Mutating a nanobody against a DUF2007 domain-containing protein

The target is a DUF2007 domain-containing protein from Acidobacteriota, with this sequence: MRRDPEEFGEEELELFYIAGRLQEAKKIEAILDGQGIDYAIQVEHYRAGVIFASVRAGAFFYALPAEAARSRETLKRLGYKVQEPLP

The starting nanobody, numbered sequentially rather than by an antibody scheme, is: QVQLVETGGGLVQAGGSLRLSCAASGRTLSSSTTAWFRQAPGTEREFVALILISGRTKYADSVKGRFVISRDNDKNMAYLQMNSLKSEDTAIYYCGATKFRYSIRSYHEATYHYWGQGTQVTVSS

Co-folded model of the target and the binder:
């Protein structure tokens, strides 16, 4: 379920997905809600694009580390390109 | 109005050490995630180290065991102790902080909203 970030208290949140479009963000929310995953979303500006890179707004998805790992597994299985942790 | 100011960069021989400082004003570093990033010419900013509200730290593999991030909450300062420096560590080092008042473990530069001007570190052989 989507939560305010403050509802996680002192726990660390981990970035696991960036949605570049509103409709994509809503699809990700529906998937995560169906899995019973608690997450937060923040709109951030980032450099995107392959041919004509530009700064755009995106929905950045965060969860507790265990929930972030579950989310990545589910989203990869569904064909989404997730944000991996550093090696 | 939030400001971050990096100091402590300079020229150092390979194998040497430097300590970078990040002075913050207008915001308490202890209430958010603080990170160091670096950028060499012709590259994108890359993650170096972060410190969470709890004081927990994470490091890029390339600096693990050589660099130590820390925070002094009373002085509202963050630090990067850099030991066993290599020529590959040559870069402009940036201090960044999230606008969020909760811990974020993120290695993506767009997560960090406040940035300093950077400080140059040059490692000579």

All structures and binding outcomes here come from a prediction model, not from measurement.

Step 1. What does A110W, in the binder's CDR3, do to the starting design?

Result: Predicted binding is weaker. Neither version settles into a reliable position on the target, so no contact explains the drop. The starting sequence remains the working design.

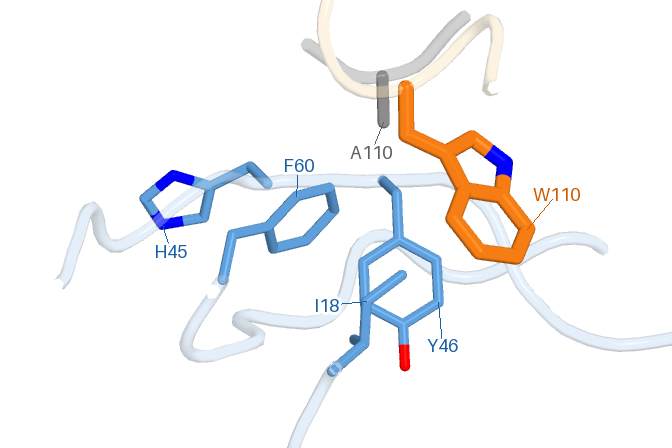
A110W near target I18, H45, Y46 and F60, with the old side chain gray, the new one orange and target residues blue. The close-ups each come from a single predicted structure, whose polar contacts are dashed; the text goes by what most predictions agree on, which may be fewer bonds.

Step 2. How does S31R, in CDR1, fare?

Result: It ranks about the same and is not kept. With or without the long, positive side chain, the binder's placement is uncertain.

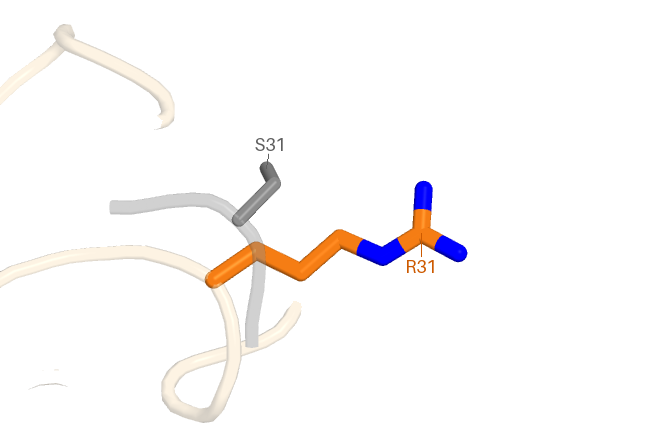
S31R, with no target residue near enough to draw.

Step 3. What happens when S103R and Y107H are made together in CDR3?

Result: Computed binding goes down, and both are discarded. There is still no dependable complex to inspect, and the loss cannot be assigned to either mutation.

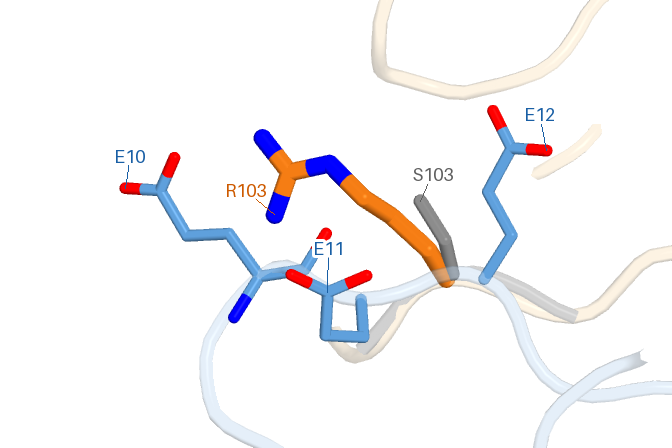
S103R with target E10, E11 and E12.

Step 4. What follows from T111S, which removes a methyl group in CDR3?

Result: T111S is predicted to improve binding and enters the working design. The binder now takes up a well-defined position, with S111 hydrogen-bonding to Y62 on a target strand. Threonine also has a hydroxyl, so the advantage probably lies in serine's smaller, unbranched shape.

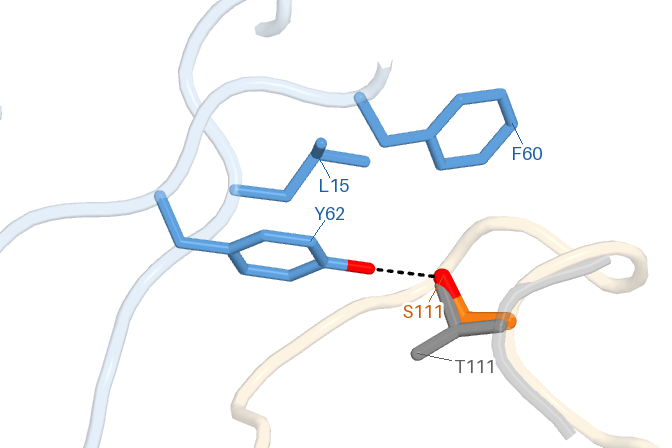
T111S with target L15, F60 and Y62.

Step 5. What is the effect of L52E in CDR2 with S106A in CDR3?

Result: The pair ranks far worse and is dropped. Binder L52 lay against target E12, and binder S106 against target L15, but the variant has no reliable placement. A glutamate beside E12 could be repelled, and alanine lacks serine's hydroxyl, though this step cannot separate the two effects.

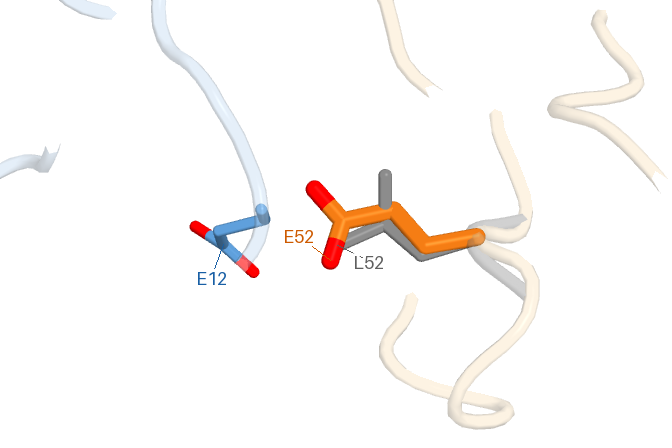
L52E overlaid on the earlier design's pose, with target E12.

Step 6. What about K58N in CDR2 with R105S in CDR3?

Result: Predicted binding is essentially unchanged, and neither is adopted. Binder position 58 makes no lasting contact either way. R105 formed salt bridges with target E12 and E14, whereas S105 rests against both and hydrogen-bonds to E12. Backbone hydrogen bonds to target L13 and L15 persist. This suggests that the positive charge at 105 is dispensable.

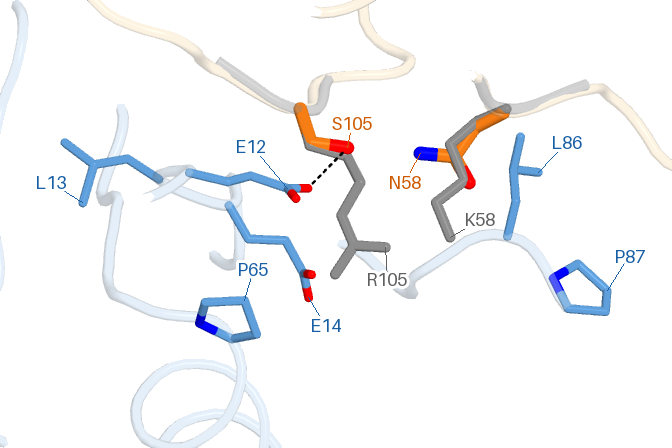
R105S and K58N with target E12, L13, E14, P65, L86 and P87.

Step 7. How does S106N, in CDR3, compare with the working design?

Result: Computed binding falls sharply, so serine stays. S106 sat against target L15, and with asparagine the complex becomes uncertain. A larger polar group may fit poorly beside that leucine. Alanine also appeared here in a losing variant, so small size alone may not suffice, but it was never tested singly.

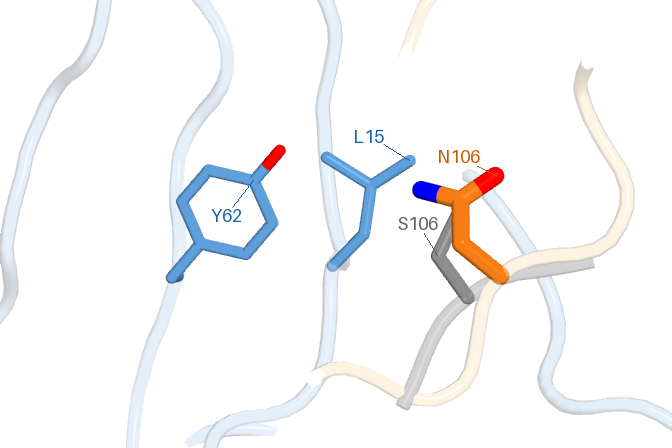
S106N with target L15 and Y62.

Step 8. What does L50V do in CDR2?

Result: It is predicted to impair binding severely and is rejected. The binder loses its defined placement, although L50 had no consistent contact with the target. The contacts do not explain this; the leucine may support the binder's own structure.

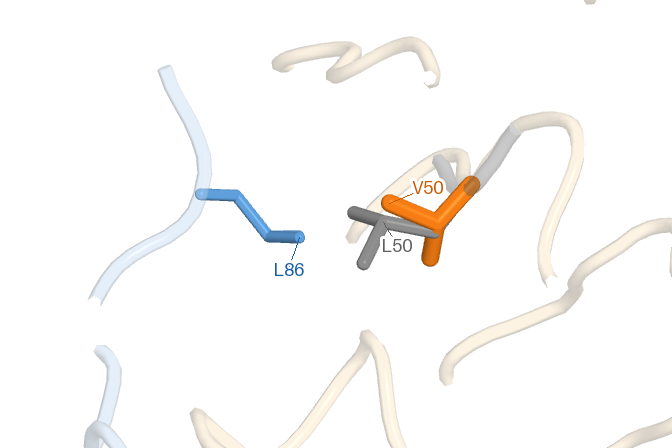
L50V overlaid on the earlier design's pose, with target L86.

Step 9. How does Y59F, which removes a hydroxyl in CDR2, turn out?

Result: Computed binding holds level, and the mutation is left behind. Y59 had no stable target contact and F59 only grazes target L86, so the hydroxyl seems to matter little.

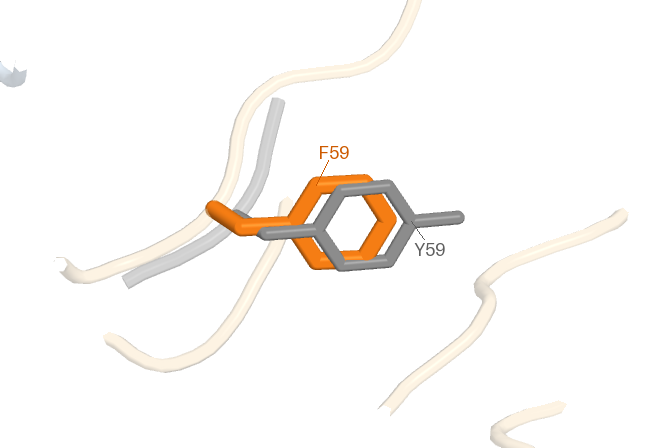
Y59F, with no target residue near enough to draw.

Step 10. What happens with A110G in CDR3?

Result: Predicted binding is stronger, and G110 is carried forward. Alanine pressed against target Y46 and F60, while glycine only brushes these and target E44. Less contact can be an advantage: removing the methyl may relieve crowding against the rings, or let the loop bend more easily.

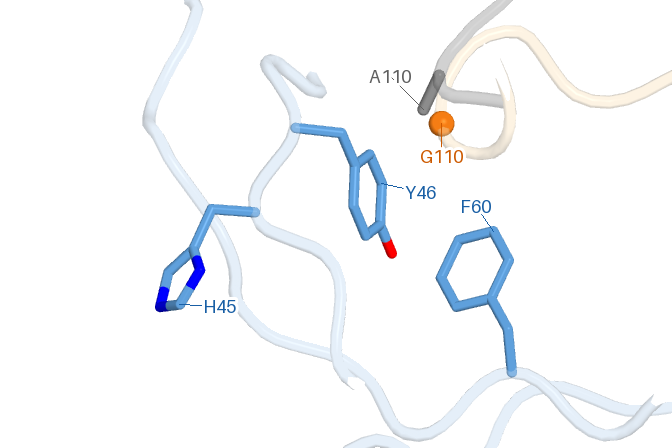
A110G with target H45, Y46 and F60.

Step 11. What does G110S do at the same position?

Result: It ranks much worse, and glycine is retained. Glycine's light contacts with target E44, Y46 and F60 give way to an unreliable complex. Serine is small, but apparently even it needs more room or backbone freedom than this spot allows.

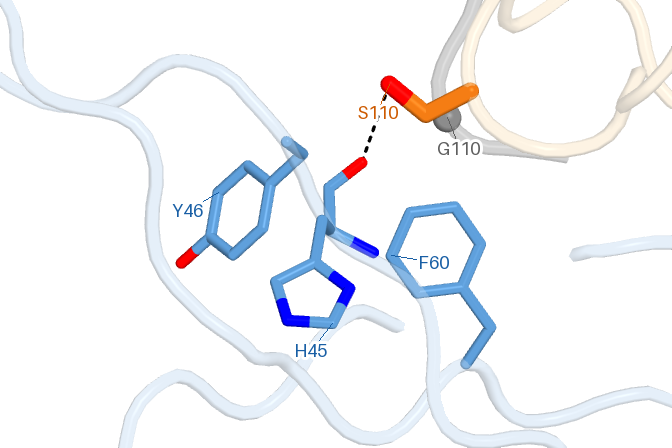
G110S with target H45, Y46 and F60.

Step 12. How does S111F, in CDR3, fare?

Result: Predicted binding is far weaker, so S111 stays. Phenylalanine cannot make serine's hydrogen bond to target Y62, and the binder is no longer placed with confidence. Together with the threonine comparison, this points to a tight site that suits a small hydroxyl-bearing residue.

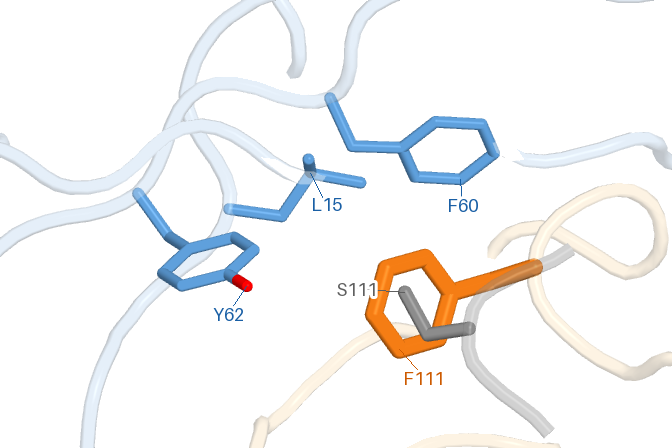
S111F with target L15, F60 and Y62.

Step 13. What is the effect of R105I in CDR3?

Result: Computed binding goes up substantially, and I105 joins the working design. The salt bridges to target E12 and E14 disappear, but isoleucine lies against both residues and keeps the backbone hydrogen bonds to target L13 and L15. Binder S54 also gains a hydrogen bond to E12.

Glutamate has a nonpolar stem as well as a charged tip, and exposed salt bridges often contribute little. Isoleucine may cover those stems well, and its branched shape favors the extended backbone needed to pair with the target's chain.

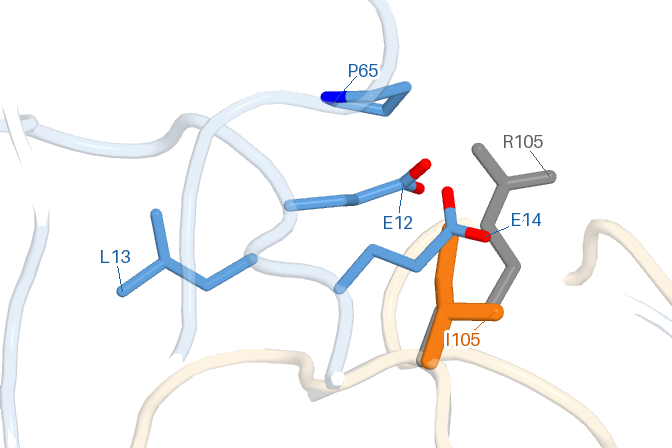
R105I with target E12, L13, E14 and P65.

Step 14. What follows from H108R in CDR3?

Result: The variant ranks far worse and is set aside. H108 nestled among I18, Y46 and F60 on the target's strands, while the arginine variant has no dependable position. This largely hydrophobic patch probably suits a compact ring better than a long, charged chain.

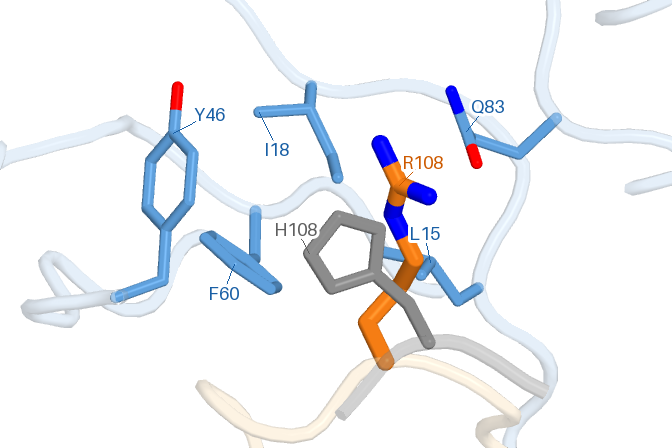
H108R with target L15, I18, Y46, F60 and Q83.

Step 15. How does I105S, in CDR3, compare?

Result: I105S is predicted to impair binding, so isoleucine remains. Serine keeps the backbone pairing and the contacts with target E12 and E14, and adds a hydrogen bond to E12. Elsewhere, binder K58 gains a salt bridge to E12 and binder Y107 meets target E84, but binder S54 loses its hydrogen bond to E12 and S103 its contact there. The new polar interactions seem not to repay the loss of isoleucine's fit.

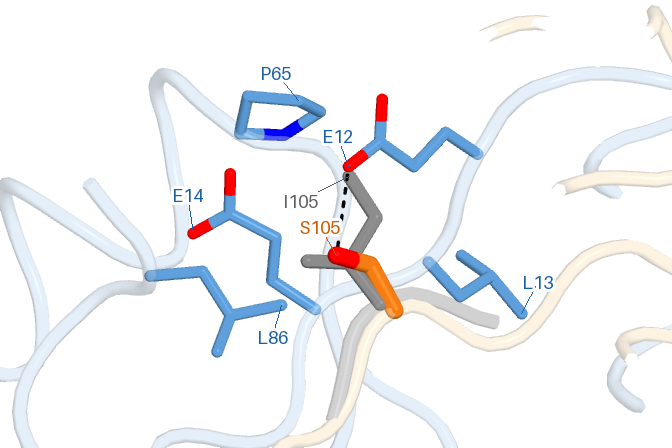
I105S with target E12, L13, E14, P65 and L86.

Step 16. What does K58N, in CDR2, do on its own?

Result: Predicted binding shows no real change, and K58 stays. Neither residue holds a steady contact with the target, in agreement with step 6.

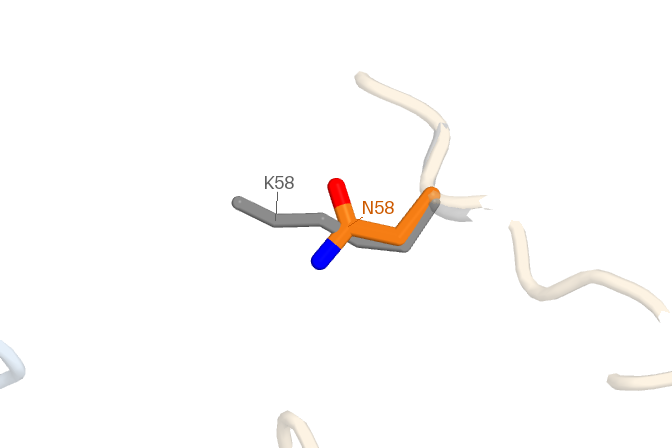
K58N, with no target residue near enough to draw.

Step 17. What happens when F100Y and E109L are combined in CDR3?

Result: The pair ranks better, and both are carried forward. Y100 keeps phenylalanine's contact with target Q42 and adds a hydrogen bond to target E44. Binder E109 only skimmed target R47, whereas L109 lies against target Y46 and A48, a natural setting for a nonpolar side chain. A close approach of like charges, binder R45 and target R47, also disappears. Either mutation could account for the gain.

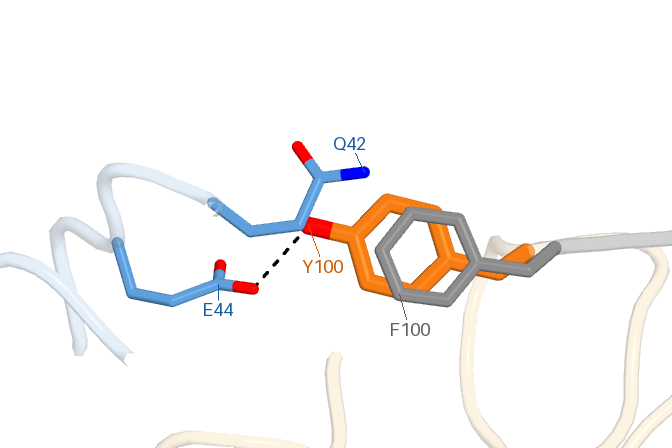
F100Y with target Q42 and E44.

Step 18. How does G110E, in CDR3, turn out?

Result: Computed binding drops steeply, and glycine is kept. E110 contacts target Y46 and F60 and hydrogen-bonds to the backbone of target R47, while binder R56 comes against target E12. However, binder H108 loses its contacts with Y46 and F60, and binder E44 no longer rests on target G49. The glutamate appears to displace H108, consistent with every side chain tried at 110 being less favorable than glycine.

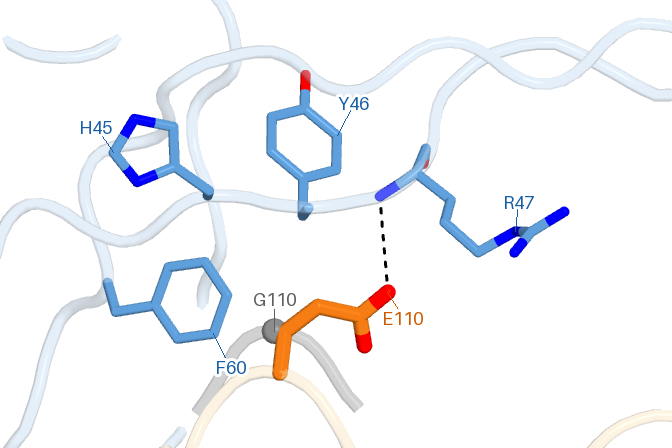
G110E with target H45, Y46, R47 and F60.

Step 19. What is the effect of I105H in CDR3?

Result: Predicted binding is much weaker, and the mutation is not kept. Histidine preserves the backbone bonds to target L13 and L15 and both touches and hydrogen-bonds to target E14, but it loses contact with E12. Arginine, serine and isoleucine all reached both glutamates, so the rigid ring may be the wrong shape. Since all four keep the backbone pairing, the side chain's fit likely decides their order.

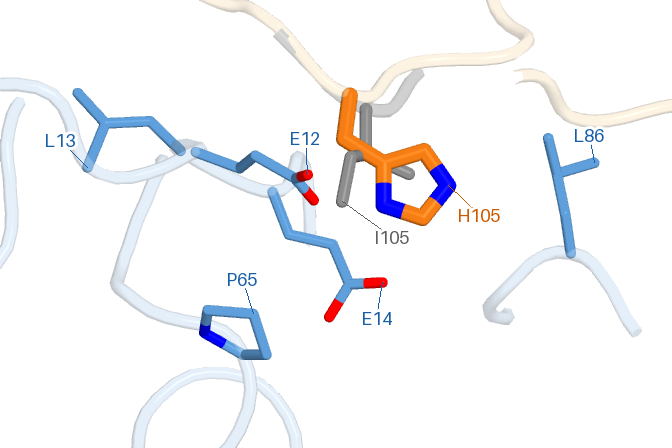
I105H with target E12, L13, E14, P65 and L86.

The best design overall is the one from step 17, carrying F100Y, R105I, E109L, A110G and T111S. It ranks far better than the start and has a confidently predicted interface. Its sequence is: QVQLVETGGGLVQAGGSLRLSCAASGRTLSSSTTAWFRQAPGTEREFVALILISGRTKYADSVKGRFVISRDNDKNMAYLQMNSLKSEDTAIYYCGATKYRYSIISYHLGSYHYWGQGTQVTVSS

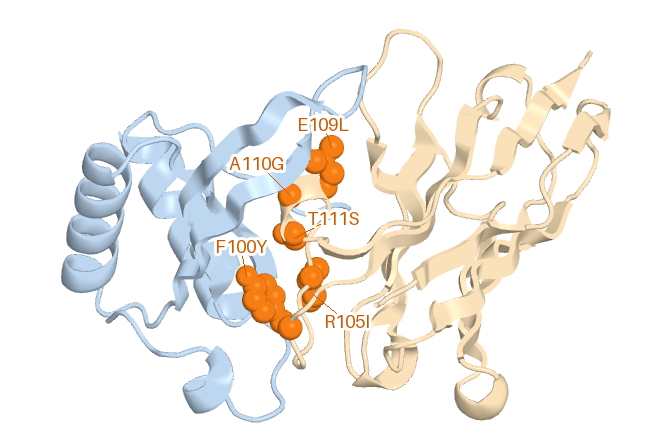
The final complex, with the target pale blue, the binder pale orange and side chains that differ from the start as orange spheres.

Against this target, the predictions favor an interface carried mainly by CDR3. Binder S103 and I105 pair with the target backbone at L13 and L15, and branched, nonpolar isoleucine does best at 105 despite the neighboring glutamates. Target E12 is met from CDR2 by L52, a hydrogen bond from S54 and a salt bridge from R56. The binder's framework adds contacts with target G49, V50, F52, L86 and P87, though these positions were not varied.

On the target's strands, the predictions favor small binder residues where space seems short: serine at 106 beside L15, glycine at 110 by Y46 and F60, and serine at 111 bonding to Y62. They favor histidine over arginine at 108, against target I18, Y46 and F60. Tyrosine at 100, reaching target E44, and leucine at 109, against target Y46 and A48, are supported as a pair.

The predictions argue against a side chain at binder position 110, extra bulk at 106 or 111, polar replacements for I105 and shortening L50 to valine, while the changes tried at 58 and 59 matter little. An added hydrogen bond or salt bridge is no reason to expect stronger binding if it comes at the cost of fit.